Changing a nanobody against the HigA antitoxin

The starting design is a 117-residue nanobody with no well-defined position on its target, a bacterial addiction module antidote protein of the HigA family. Every structure and outcome here is a computed prediction, not an experimental measurement.

The target sequence is: MIPEFAGTAESVSRDEGLYRPHPGDVFKRRCLSKSRLKQPEIAALMGISPKHLSRFINGHVSVQIELARKLESVTNISAAAWLNYQNAYDLYKTSSSKPAKQLIYG

The starting nanobody is: QVQLVESGGGLVQPGGSLRLSCAASRSLSEFPYLGWYRQAPGKERESVASHINGAVLLYADSVKGRFTISRDNAKNTVYLQMNSLKPEDTAVYYCTTASRRSLIESWGQGTQVTVSS

The two are predicted to dock like this:
């Protein structure tokens, strides 16, 4: 018999209204803080322009697969993890406009 | 773990030249970033020159046209040719590398360059 926790369904759905930083802020805080390389050097290592890197760090560029792979190439954080950071931010950002739930089954 | 040993520093008059060397304990091809930083008294460490992914050369604006980074893969050595030296170039110069999978750098112990009349 598997024990059940009160509020299990609600705890699994997570609180989407809870603040989630943009992935650029995660990169700044968890990755840049460990390096003395300058942003132009980091951009060159990633194969992107310094402007593109700056826009990412400042929250103006979303992580898609290409950028996630480039971030993985210069950090110890997987491309999948970068995409998850982006998804969490996007859900937070849109939590106040969440559509009404309408199941298509059962 | 790479060991980096800088040499070639010294005292030189303004307008003079020096060539810094950085011997690495492993093949330079293992490091997508190879670079030189410097730290002047009372100032923060600053990037001077870098050679990235075997092709891209980046220089600080203050040294463009005067300094040249290069490498000799057969000798596992990175060079910084410094021409037209100015008193403002006085600093400890450090050779550095970074790994592909993280932005953590390895650093040498540094070599002193002093430019004064």
């Amino acid at each position: 018999m598997i024990p059940e926790f009160a509020g299990t369904a609600e705890s699994v759905s997570r609180d989407e209204g809870l603040y989630r930083p943009h992935p650029g802020d995660v990169f700044k805080r968890r990755c840049l803080s460990k390096s003395r390389l300058k942003q132009p050097e980091i951009a060159a290592l990633m194969g992107i322009s310094p402007k593109h890197l700056s826009r990412f760090i400042n929250g103006h560029v979303s992580v898609q697969i290409e950028l996630a792979r480039k971030l993985e190439s210069v950090t110890n954080i997987s491309a999948a993890a970068w995409l998850n950071y982006q998804n969490a931010y996007d859900l937070y950002k849109t939590s106040s406009s969440k559509p009404a739930k309408q199941l298509i089954y059962g | 773990q790479v060991q980096l040993v800088e040499s070639g520093g010294g005292l030189v008059q303004p307008g003079g030249s020096l060539r810094l060397s950085c011997a690495a304990s492993r093949s330079l091809s293992e490091f997508p970033y190879l670079g030189w930083y410097r730290q002047a008294p009372g100032k923060e460490r600053e990037s001077v020159a870098s050679h990235i992914n075997g092709a891209v050369l980046l220089y600080a604006d203050s040294v463009k046209g005067r300094f040249t980074i290069s490498r000799d893969n057969a000798k596992n050595t990175v060079y910084l040719q410094m021409n037209s030296l100015k008193p403002e170039d006085t600093a400890v110069y450090y050779c550095t590398t970074a790994s592909r999978r993280s932005l953590i750098e390895s650093w040498g112990q540094g070599t002193q360059v002093t430019v004064s009349s």

Residues are numbered sequentially along each chain, not by an antibody scheme. Each mutant is built on the best design so far, called the working design, and compared with it.

The first mutant, L58K, trades a leucine in the binder's CDR2 loop for a positively charged lysine. Without a settled pose, we cannot say what the leucine touches. The predicted effect is reduced engagement with the target. The mutant finds no clear pose either, so contacts cannot explain the loss.

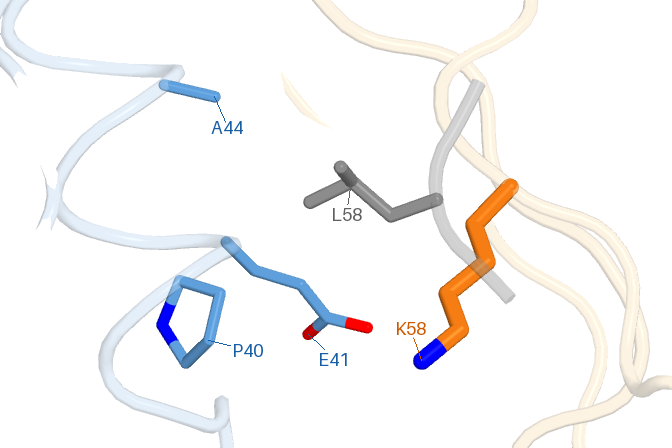
L58K near target P40, E41 and A44, with the old side chain in gray, the new one in orange and target residues in blue. In every panel, a dashed line is a polar contact in that particular model; a bond that most other predictions lack is treated as absent in the text.

Y33F/R100F removes a hydroxyl in CDR1 and replaces a CDR3 arginine with an aromatic ring. With these changes, the modelled complex seems more loosely bound. Its placement remains uncertain, and the pair is dropped.

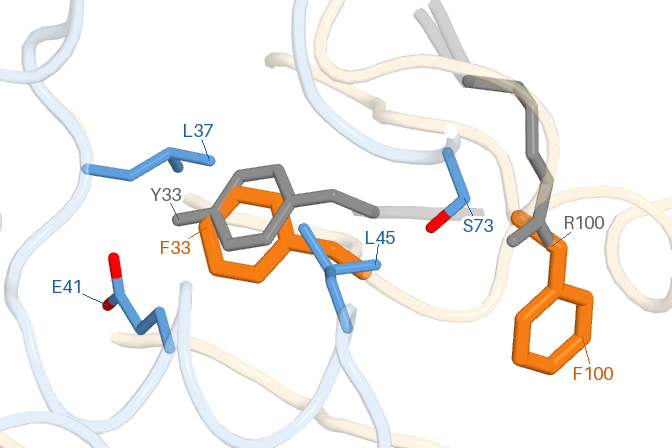
Y33F/R100F with target L37, E41, L45 and S73.

R100Q/R101F takes two neighboring positive charges out of CDR3. Predicted affinity decreases relative to the working design, again without a reliable structure to say why.

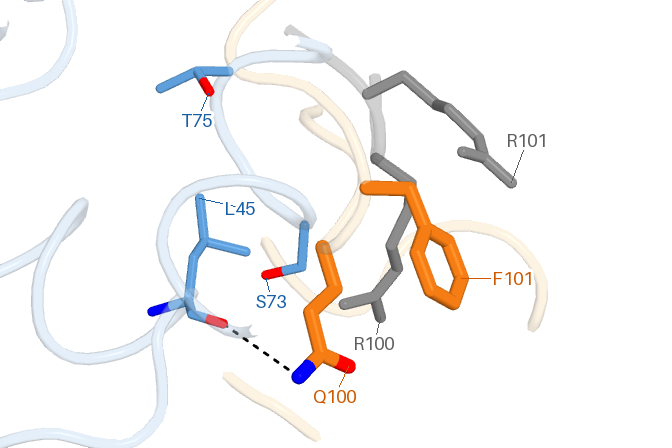
R100Q/R101F with target L45, S73 and T75.

P32I/R100F replaces a rigid CDR1 proline with isoleucine and revisits the phenylalanine in CDR3. The computed guess is that this weakens binding. There are still no trustworthy contacts to read, and the starting sequence remains the working design.

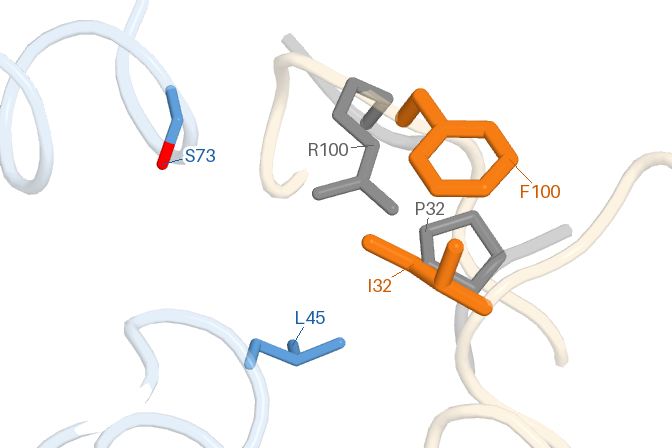
P32I/R100F with target L45 and S73.

L57I/E105M reshapes a CDR2 side chain and swaps a negatively charged CDR3 glutamate for a flexible, nonpolar methionine. Once the pair is introduced, the nanobody is predicted to bind more tightly, and both changes are kept.

There is now a pose to inspect. Binder M105 lies against target R36 and L37, while binder I57 makes no lasting contact. Methionine plausibly suits the leucine and the hydrocarbon stem of the arginine, although neither change is tested alone.

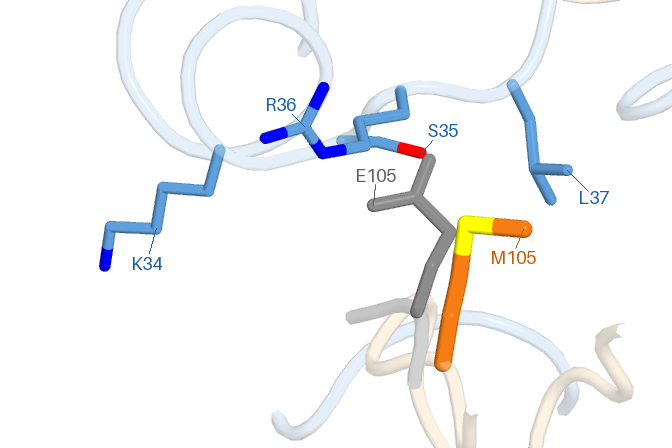
E105M with target K34, S35, R36 and L37.

A55E/L58I alters two CDR2 positions. Binder A55 has no regular partner on the target, and L58 rests on target E41. Judged against the working design, this mutant's predicted hold is much firmer, so both changes carry forward.

Binder I58 reaches target P40 as well as E41, while E55 still has no regular partner. Elsewhere, binder Y33 gains contact with target L45, binder R45 settles against target R36 despite their like charges, and binder N53 loses a hydrogen bond to the backbone of target A44. Isoleucine branches closer to the backbone than leucine and may fit this helix better, but its contribution cannot be separated from the glutamate's.

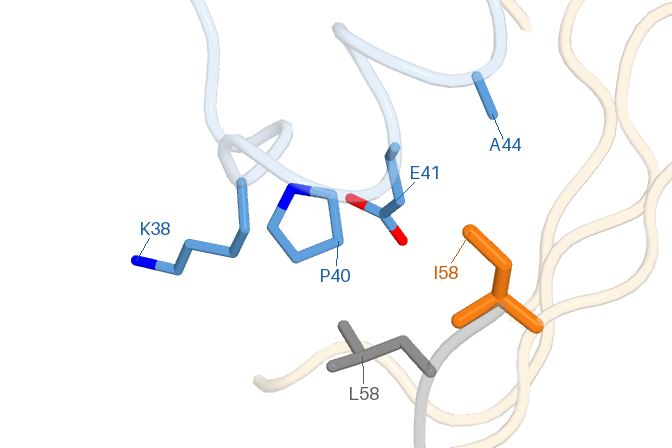
L58I with target K38, P40, E41 and A44.

Next comes I52L/R101T. In CDR2, binder I52 sits against target E41, A44 and L45. In CDR3, binder R101 lies along target E72 and S73, hydrogen bonding through its side chain to the backbone of E72 and T75, and through its own backbone to that of S73 and N76. Predicted engagement falls sharply, and the pose becomes uncertain. Disturbing either patch could be responsible, and both original residues stay.

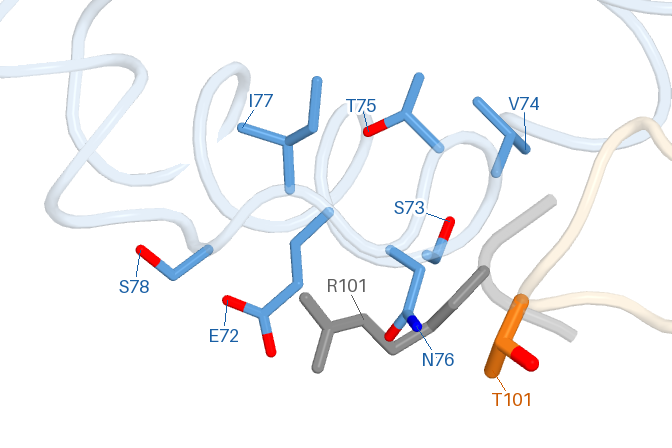
R101T with the target stretch from E72 to S78.

R101K changes only that arginine beside target E72 to N76, preserving its charge. With lysine there, the modelled complex seems far more loosely bound.

Binder K101 keeps the hydrogen bonds to target E72 and N76 and touches T75, but the bonds to T75 and S73 are gone. Binder S102 loses its backbone bond to target V74 and binder R45 leaves target R36, although binder L103 picks up target L37. Positive charge alone appears insufficient. Arginine's broad guanidinium group can donate hydrogen bonds to separate backbone carbonyls, a span that lysine's single amino group probably cannot match here.

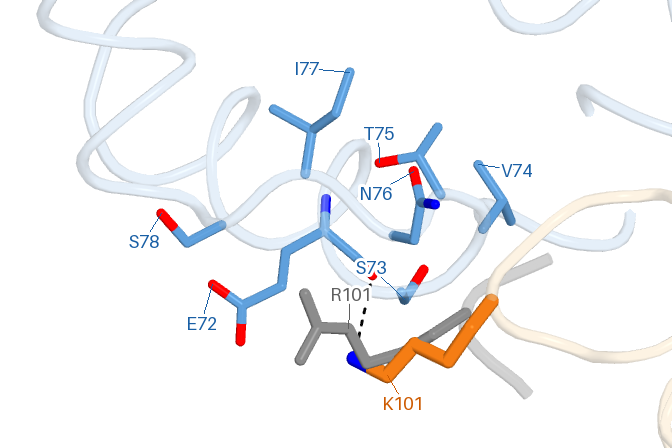
R101K with target residues E72 through S78.

Y33E/R100S replaces the binder tyrosine that leans on target L37 and L45, along with an arginine that only grazes target S73. Predicted affinity drops far below that of the working design, and no dependable pose remains. Putting a charge against two leucines is a likely cost, though the serine may contribute too.

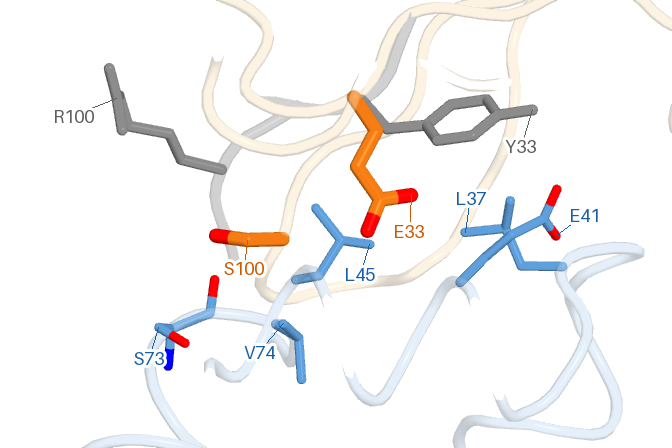
Y33E/R100S laid onto the earlier design's pose, with target L37, E41, L45, S73 and V74.

Y33F/R101F puts phenylalanine in place of both that tyrosine on the target's leucines and the arginine bonded to the target's backbone. The expectation from the model is greatly weakened binding.

Binder F33 still covers target L37 and L45 and adds E41, but F101 retains only the backbone bond to target N76. Binder S102 and L103 both lose backbone bonds to target V74. A new hydrogen bond from binder Y37 to target E41 and a contact from binder L103 to target L37 apparently do not compensate. Given the lysine result, losing the arginine is the likelier cause.

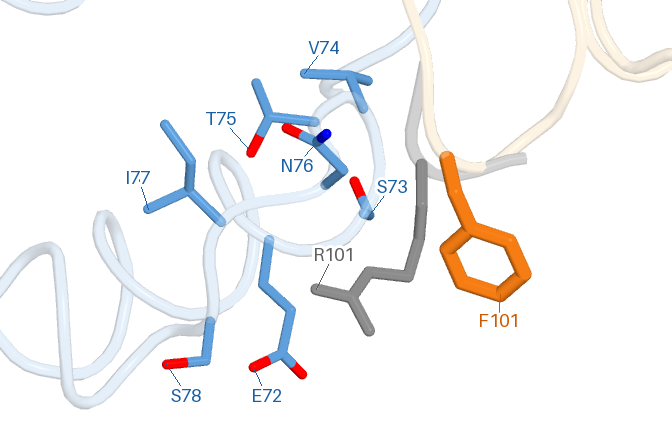
R101F with target residues E72 through S78.

R101T/I104Y shortens the same backbone-bonding arginine and enlarges a CDR3 isoleucine that brushes target K34. Once both are in, the nanobody becomes a much weaker binder in the prediction, with no clear placement. Threonine is probably too short to reach the arginine's partners, and the tyrosine's own effect is unknown.

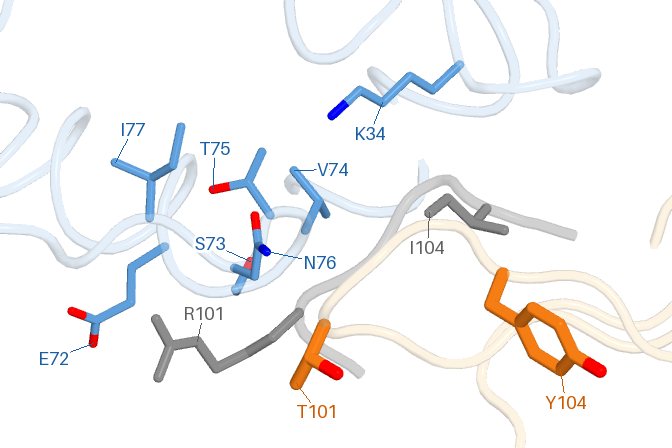
R101T/I104Y with target K34 and E72 through I77.

I52R puts a long, charged side chain where the binder's isoleucine meets target E41, A44 and L45. Compared with the working design, its computed hold is far looser, and the pose is no longer reliable. Although the target's glutamate might look like a partner for arginine, the alanine and leucine beside it seem to call for something compact and nonpolar.

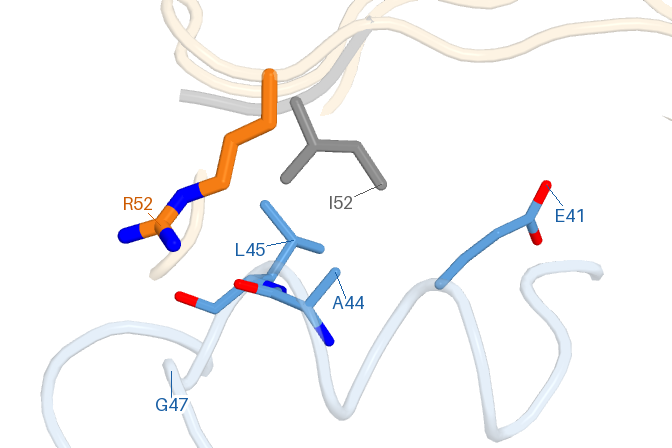
I52R laid onto the earlier design's pose, with target E41, A44, L45 and G47.

R101N/L103W changes the arginine along target E72 to N76 and a nearby CDR3 leucine. Binder L103 nestles among target F27, C31, I42 and V74, while its backbone hydrogen bonds to target S35 and V74. The predicted effect is a large reduction in engagement.

Binder N101 makes no persistent contact. W103 lies against target L45 and V74 and bonds to the backbone of S73, while binder Y33, R45 and S102 each lose a contact. Tryptophan may be too large for the leucine's pocket, but the missing arginine could account for much of the loss.

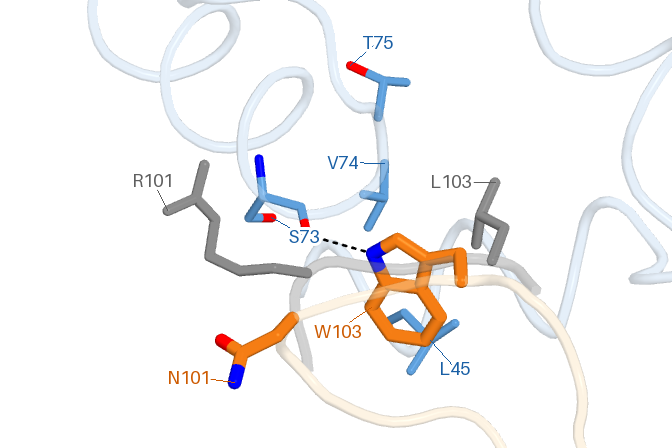
R101N/L103W with the old binder laid onto the new pose, beside target L45, S73, V74 and T75.

A98V adds two methyl groups to a CDR3 alanine that has no consistent contact with the target. With valine, the modelled complex seems more tightly bound, and this mutant becomes the working design.

Binder V98 only just reaches target L37. Elsewhere, binder Y33 gains a hydrogen bond to target E41, and binder N53 regains its bond to the backbone of target A44. With so little direct contact, the valine may help mainly by positioning the neighboring loops.

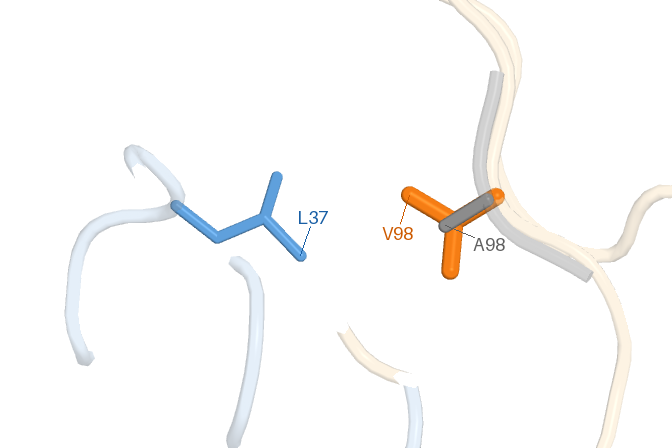
A98V with target L37.

L103F/I104Q replaces the binder leucine among target F27, C31, I42 and V74, and the isoleucine that skims target K34. Predicted affinity decreases steeply, and the pose cannot be pinned down. This again suggests a pocket that suits leucine better than an aromatic ring, though the glutamine may share the blame.

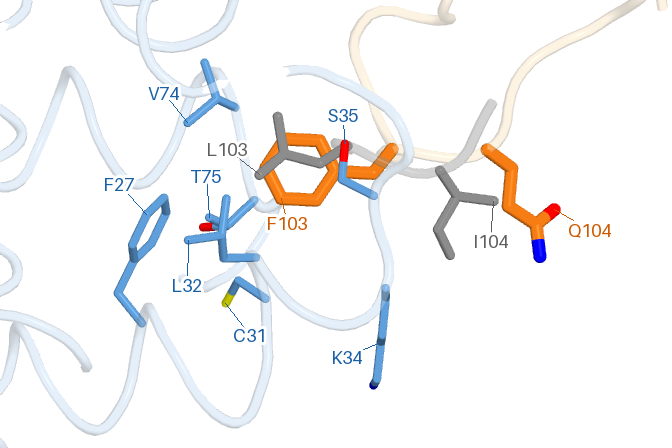
L103F/I104Q with target F27, C31, L32, K34, S35, V74 and T75.

I58L/R101W restores leucine where the binder meets target P40 and E41, and puts tryptophan in place of the arginine bonded to target E72 and T75. The model's verdict is that this weakens binding, so it is set aside.

Binder L58 touches the same target residues as the isoleucine. W101 rests on target S73 and keeps the backbone bonds to S73 and N76, but lacks the arginine's side-chain bonds to E72 and T75. Their absence is a plausible cause, although the leucine could also matter.

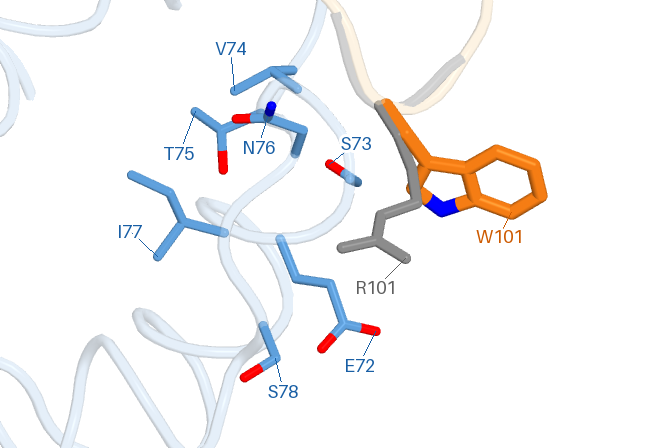
R101W with target residues E72 through S78.

The best design overall carries A55E/L57I/L58I/A98V/E105M. It is predicted to bind far better than the start, with a confidently modelled interface.

Its sequence is: QVQLVESGGGLVQPGGSLRLSCAASRSLSEFPYLGWYRQAPGKERESVASHINGEVIIYADSVKGRFTISRDNAKNTVYLQMNSLKPEDTAVYYCTTVSRRSLIMSWGQGTQVTVSS

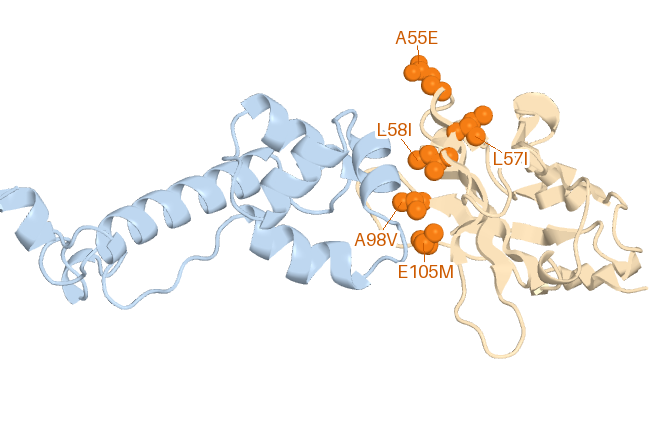
The whole final complex, with the target in pale blue, the binder in pale orange and side chains that differ from the start as orange spheres.

Against this target, the predictions favor a CDR3 that combines backbone recognition with nonpolar packing. Arginine at binder position 101 bonds to the backbone of target E72 and T75, and even lysine is a poor substitute. Leucine at 103 occupies the pocket formed by target F27, C31, I42 and V74. Valine is preferred over alanine at 98, and methionine at 105, gained as part of a pair, covers target R36 and L37. The binder's framework residues Y37 and W107 also lie against target R36.

Along the target helix from P40 to L45, the favored design presents mostly nonpolar side chains: P32, Y33, I52, V56 and I58. Hydrogen bonds complete this patch, from binder Y33 and S47 to target E41 and from binder N53 to the backbone of target A44 and L45. Binder E55 and I57 come along without evidence of a benefit of their own.

The predictions argue most directly against replacing binder R101 or placing a positive charge at 52 or 58. With less certainty, because those changes come in pairs, they also discourage an acid at 33 and an aromatic ring at 103.